The target is a YdhG-like domain-containing protein from Gammaproteobacteria.

Target sequence: MTSKKFNSVEDYLSSLDSKQGNTLRDVIDVILKNFPDLDCKLSWNVPQICRGSDYVFGVSALKNHLALAPWSAKVVEDFKARLESEGYIVKKNLFQIPNDWKIDEKLLTDLVTARIAELD

Starting nanobody, numbered sequentially along the chain: EVQLVESGGGLVQPGGSLRLSCAASGFDIDLTPISWVRQAPGKGLEWVATILVISFFIDYVDSVKGRFTISRDNAKKSLYLQMNSLRAEDTAVYYCARLGGNTREIEYRGQGTLVTVSS

Predicted structure:
Amino acid sequence: MTSKKFNSVEDYLSSLDSKQGNTLRDVIDVILKNFPDLDCKLSWNVPQICRGSDYVFGVSALKNHLALAPWSAKVVEDFKARLESEGYIVKKNLFQIPNDWKIDEKLLTDLVTARIAELD
Amino acid sequence: EVQLVESGGGLVQPGGSLRLSCAASGFDIDLTPISWVRQAPGKGLEWVATILVISFFIDYVDSVKGRFTISRDNAKKSLYLQMNSLRAEDTAVYYCARLGGNTREIEYRGQGTLVTVSS
């Protein structure tokens, strides 16, 4: 549980260590560039990329890692073998990236595409 | 067929503890905001706590912070409310409620479990 409530995506990102904030900002920017119909807003005190009322992709900062969540256990399970082969720690609904992650645009695009396909 | 079934209520003395359980079915509890809400006799619903696992979100109404802990067990598809240092004003029917993601409105709730805190 965080001790602070944030008012915006930028408020959240600015509160983080600079590596974490810059990395999550880059993740969000890549997704929004490649999927211009999506929006990013603060919801449940973290950045959420949405299509209207549907959650598509969430990001959050942990103490020592970042979490990327495509809002679907099925999408995470479908990508699990690929993610583990590339060295990521995969949980039921998310996977972890390092604070200074080198953005993998193809991975992000593939994940969001799979999640959007569930919504259509 | 979303179902939420609360249990664990009872009579307890002030300062005592209870653990409420909520058995959930028909949805993934980690992808849905789930709350405990309560209704004291003759009063409206009061929000108590919310968890949304995918977003690492946990929050409580100020009056229960430090005394109540919300948690979940995905294997058992259950949500819990550990209530310590209970006070008379905690007397209420407690409900487990599934919220709409973006709407934050109660979409489903169970029939509730009664907690009575009395000497």

All structures and binding outcomes here are computed predictions, not laboratory measurements.

The first trial makes the replacement p.Asp30Ile in the binder's CDR1, and it is likely a large setback. Asp30 forms a salt bridge with target Lys92, which isoleucine cannot do. The variant has no reliable placement on the target, so blaming the lost charge is an inference. The starting design remains the template, the best design so far and the basis for the next trial.

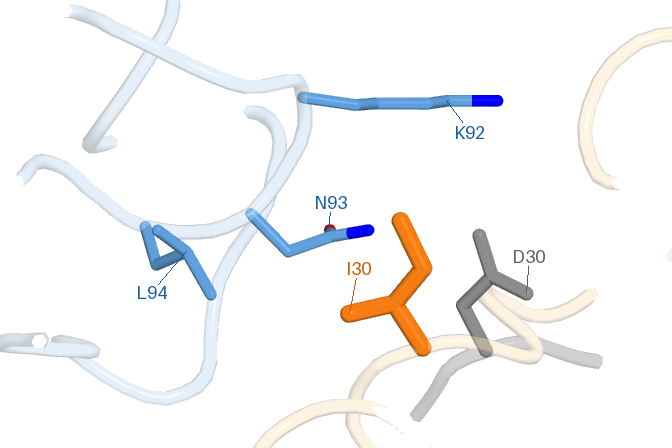
The p.Asp30Ile site, with the old side chain gray, the new one orange, and target Lys92, Asn93 and Leu94 blue. These views use one predicted model apiece and draw its polar contacts as dashes; the text follows the consensus of the predictions, so the two can differ.

With p.Leu31Ser, the predicted grip on the target loosens sharply. Leu31, also in CDR1, rests against target Trp71 and Asn93. The variant's binding mode is uncertain, but a small polar serine probably cannot cover an indole ring as leucine does.

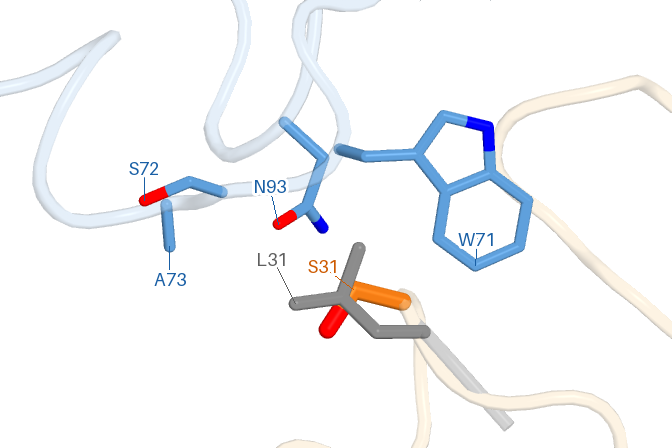
Replacement p.Leu31Ser, with target Trp71, Ser72, Ala73 and Asn93.

After p.Pro33Leu, the binder is expected to show a large loss in affinity relative to the template. Pro33 of CDR1 lies against target Trp44. Leucine is bulkier and restrains the backbone less. Either difference could matter, and there is no dependable model of the complex to tell them apart.

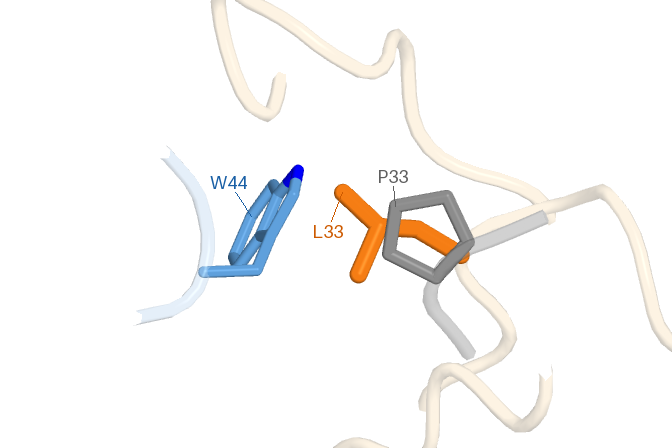
Replacement p.Pro33Leu beside target Trp44.

In CDR2, p.Phe57Asn is likely a major step backward. Phe57 lays its ring against target Trp44 and Asn45. Asparagine presumably offers too little nonpolar surface for that job, although its own contacts cannot be assigned with confidence.

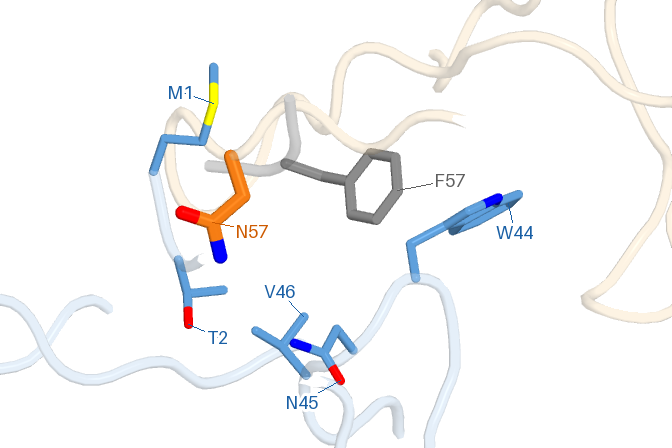
Replacement p.Phe57Asn near target Trp44, Asn45 and Val46.

The modelled grip of the p.Gly100Ser variant tightens. Gly100 in CDR3 has no steady contact with the target, and serine only grazes target Trp44, while binder Asn102 loses its hydrogen bond and packing with target Tyr55. These contacts do not explain the gain, though serine may make the loop less flexible. This variant becomes the template.

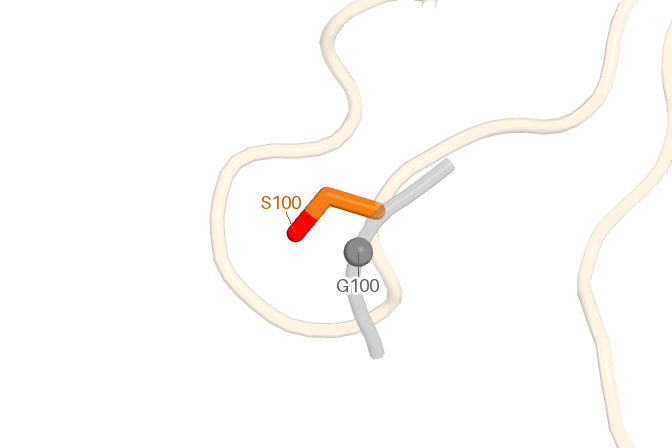
Replacement p.Gly100Ser, with no target residue near enough to draw.

After p.Asp28Glu in CDR1, predicted affinity falls far below the template's. Glutamate keeps the salt bridge to target Lys92, but the binder's framework Asn74 loses its hydrogen bond to that lysine. The backbone of binder Gly101 also loses hydrogen bonds to target Trp44 and Tyr55. The extra methylene may preserve the charge pair at the cost of shifting the wider interface.

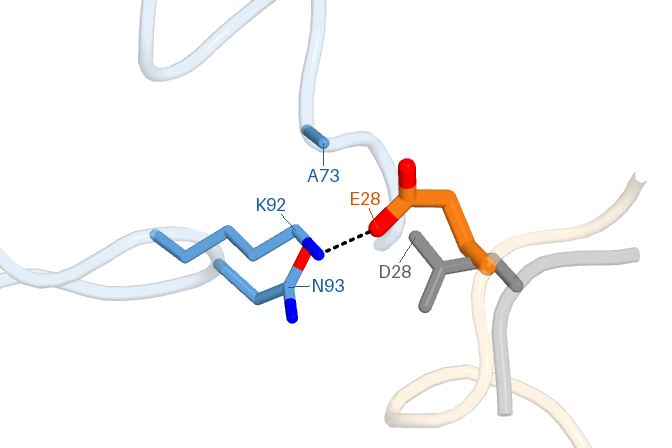
Replacement p.Asp28Glu, with target Ala73, Lys92 and Asn93.

The replacement p.Asp30Ser is likely a severe setback. In the current template Asp30 only brushes target Lys92 and Asn93, yet the serine variant finds no well-defined binding position. Since both a nonpolar and a small polar substitute fare badly, the carboxylate probably matters more than these light contacts suggest.

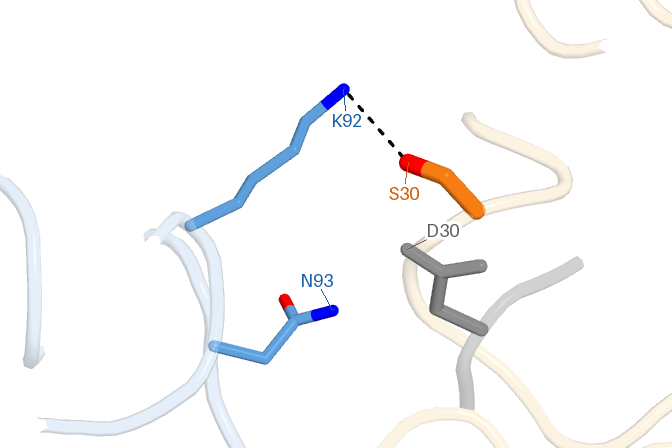
Replacement p.Asp30Ser beside target Lys92 and Asn93.

With p.Ile58Val in CDR2 and p.Asn102Ser in CDR3 together, the computed grip slackens greatly. The smaller residues still touch target Met1 and Ser53, respectively, and binder Asp30 gains a hydrogen bond to target Asn93. However, binder Asp59 loses its salt bridge to target Lys5, and hydrogen bonds disappear from binder Asn74 to target Lys92 and from the binder's Gly101 backbone to target Trp44. Neither replacement can be blamed alone.

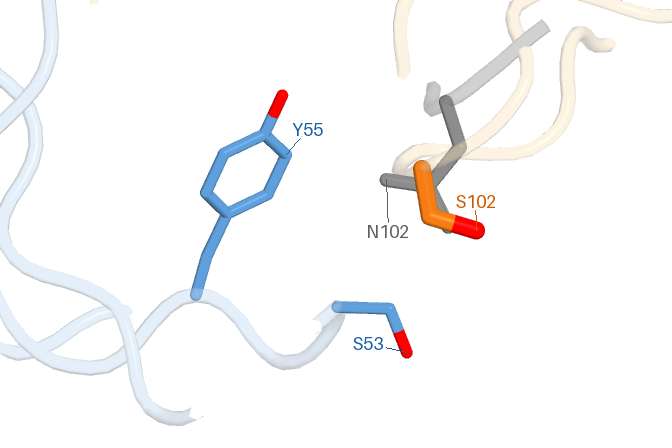
Replacement p.Asn102Ser, with target Ser53 and Tyr55.

After p.Phe56Gly, a steep drop in affinity is predicted. Phe56 of CDR2 covers a patch formed by target Ser60, Leu62, Ala67 and Leu94. Removing the ring would leave this largely nonpolar surface bare and make the loop more flexible, which may be why the variant cannot be placed reliably.

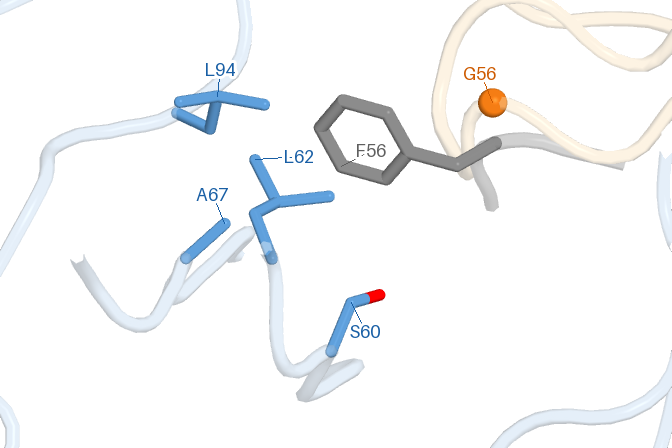
The p.Phe56Gly variant laid onto the template's pose, with target Ser60, Leu62, Ala67 and Leu94.

Next door, p.Ser55Arg is likely much worse than the template. Ser55 makes a hydrogen bond to Gln48 on a target strand. Arginine can donate hydrogen bonds too, but is plausibly too long for this space. The variant's geometry is too uncertain to confirm that.

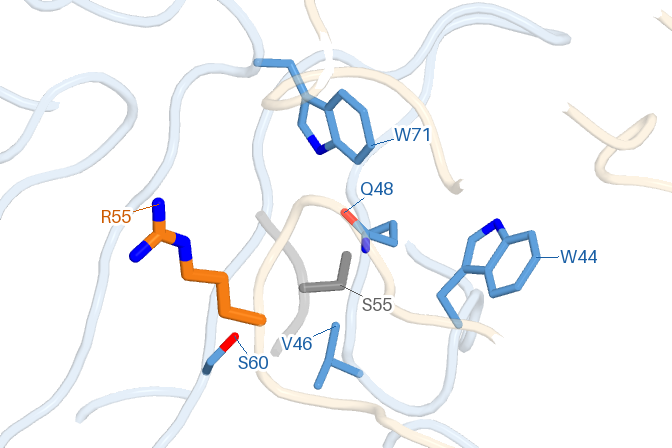
The p.Ser55Arg variant laid onto the template's pose, near target Trp44, Val46, Gln48 and Trp71.

The predicted hold of the p.Asp59Ser variant weakens greatly. Asp59 of CDR2 forms a salt bridge with target Lys5, whereas the shorter, neutral serine makes no lasting contact. Loss of the charge pair is the simplest reading.

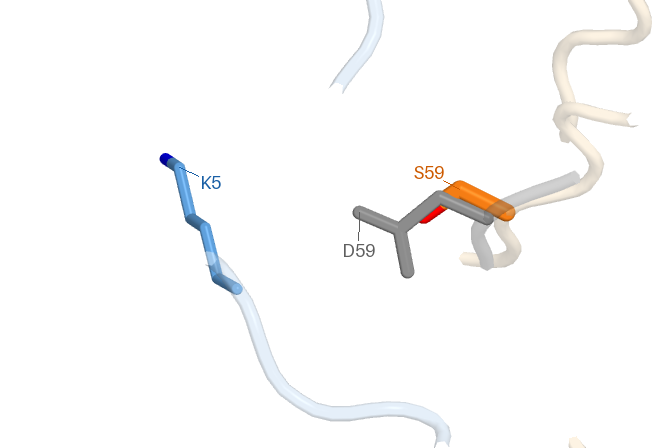
Replacement p.Asp59Ser beside target Lys5.

After p.Phe57Tyr and p.Ile58Leu together, the binder is expected to gain affinity over the template. Tyr57 keeps an aromatic ring against target Trp44 and Asn45, and Leu58 still meets target Met1, while binder Leu31 loses contact with target Trp71. No new contact accounts for the gain, and the credit cannot be divided between the replacements. Both join Ser100 in the template.

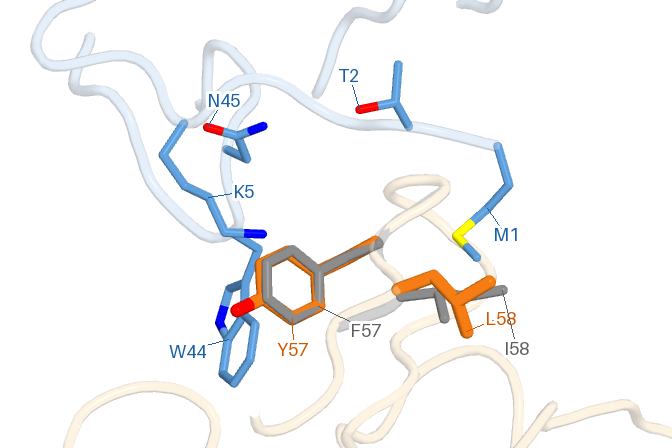
Replacements p.Phe57Tyr and p.Ile58Leu, with target Met1, Lys5, Trp44 and Asn45.

Combining p.Tyr57Trp in CDR2 with p.Arg104Tyr in CDR3 is likely a large setback. Both outgoing side chains lean on target Trp44, and bulkier rings might crowd it. With no trustworthy structure and two simultaneous changes, the cause stays open.

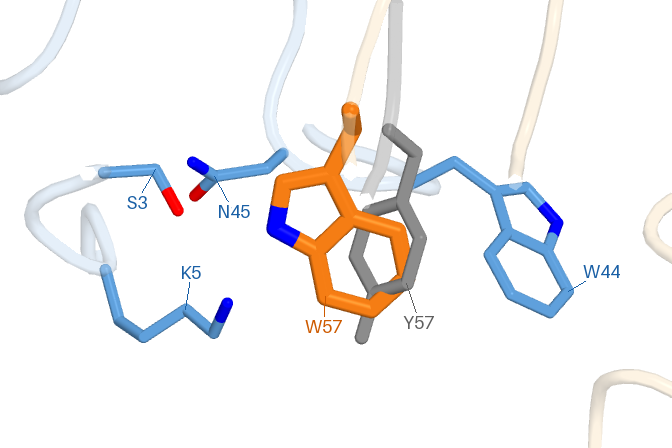
Replacement p.Tyr57Trp, with the variant laid onto the template's pose near target Ser3, Lys5, Trp44 and Asn45.

With p.Gly101Leu in CDR3, the modelled grip tightens. Leucine keeps glycine's backbone hydrogen bonds to target Trp44 and Tyr55, and adds side-chain packing against both and against target Trp71. Binder Leu31 also regains its contact with Trp71. Covering these aromatic residues probably outweighs any repulsion from the binder's framework Arg72, now close to the like charge of target Lys92. Leu101 is carried into the template.

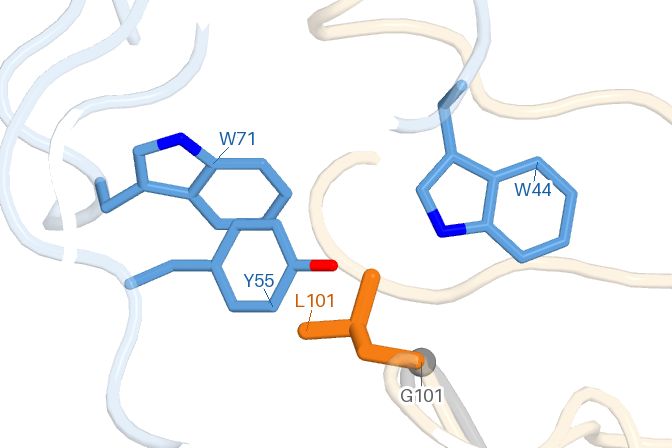
Replacement p.Gly101Leu among target Trp44, Tyr55 and Trp71.

After p.Ile54Leu in CDR2, predicted affinity is about level with the template's. Both isomers nestle against target Ala69, Trp71 and Asn93, so the site seems to tolerate different branching at the same volume. The template keeps Ile54.

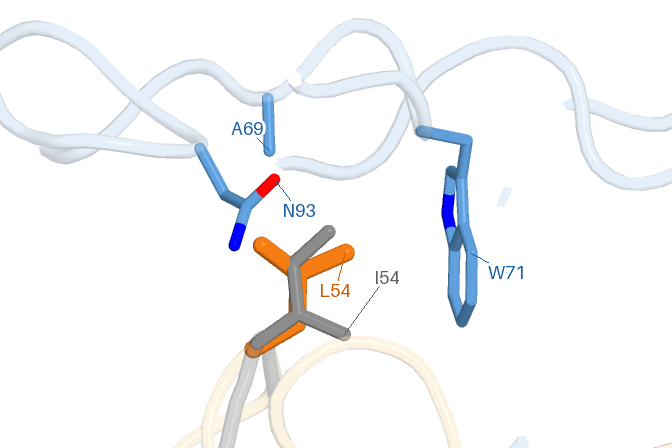
Replacement p.Ile54Leu, with target Ala69, Trp71 and Asn93.

The pair p.Ser55Val and p.Phe56His is likely a setback. Valine trades the hydrogen bond to target Gln48 for packing against target Val46. Histidine, smaller and more polar than phenylalanine, retains target Leu62 but lets go of Ser60, Ala67 and Leu94. Either loss could contribute, and neither replacement is kept.

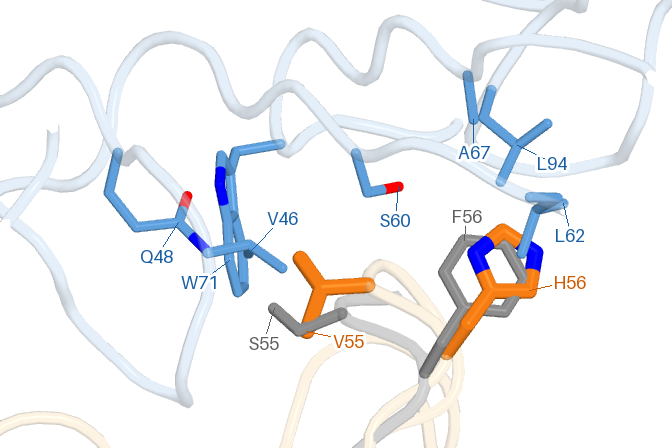
Replacements p.Ser55Val and p.Phe56His, with target Val46, Gln48, Ser60, Leu62, Ala67 and Leu94.

The computed grip of the p.Leu101Val variant neither tightens nor loosens appreciably. Valine still contacts target Trp44, Tyr55 and Trp71, and keeps the backbone hydrogen bond to Trp44 but not to Tyr55. This suggests that nonpolar coverage matters more here than the missing bond. Leu101 stays.

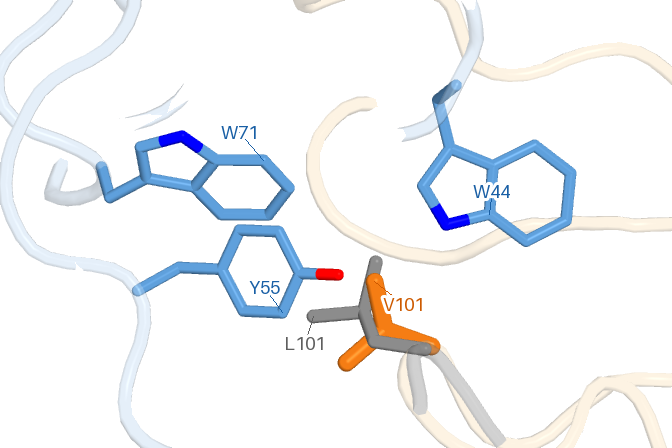
Replacement p.Leu101Val among target Trp44, Tyr55 and Trp71.

After p.Ile54Phe, the binder is expected to show a large loss in affinity. The ring still meets target Ala69 and Trp71, but reaches target Gly58 and gives up Asn93. Since leucine is tolerated, the trouble is probably the ring's size and flat shape. The template is unchanged.

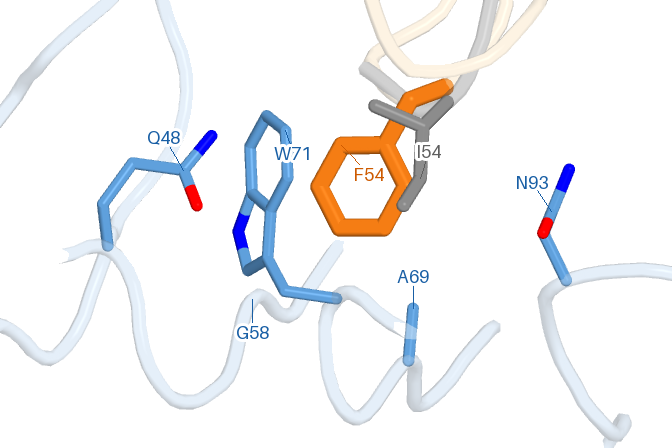
Replacement p.Ile54Phe, with target Gly58, Ala69, Trp71 and Asn93.

The best design of the series carries p.Phe57Tyr, p.Ile58Leu, p.Gly100Ser and p.Gly101Leu. It is predicted to bind far better than the starting nanobody, and its interface is modelled with confidence.

Its sequence: EVQLVESGGGLVQPGGSLRLSCAASGFDIDLTPISWVRQAPGKGLEWVATILVISFYLDYVDSVKGRFTISRDNAKKSLYLQMNSLRAEDTAVYYCARLSLNTREIEYRGQGTLVTVSS

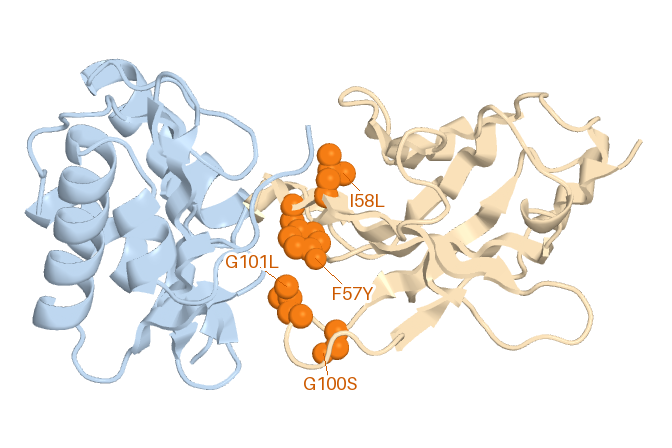
The whole final complex, with the target pale blue, the binder pale orange and side chains that differ from the start as orange spheres.

The predictions favor a binder that covers target Trp44, Tyr55 and Trp71 with well-fitted, mostly nonpolar side chains. On the binder, that means leucine at 31, proline at 33, isoleucine or leucine at 54, and leucine or valine at 101. Position 57 suits phenylalanine or tyrosine, with Tyr57 plus Leu58 the better pairing, and serine is preferred to glycine at 100. Binder Phe56 supplies the ring for the patch around target Leu62 and Leu94. Binder Thr50, Leu52 and Arg104 also touch target Trp44, but none is tested alone.

Among polar contacts, the predictions favor aspartates at binder positions 28 and 30 facing target Lys92, another at 59 facing target Lys5, and serine at 55 for target Gln48. They argue against removing the charge at binder positions 30 or 59, lengthening the acid at 28, stripping nonpolar surface from 31, 56 or 57, and putting bulkier side chains at 33, 54 or 55.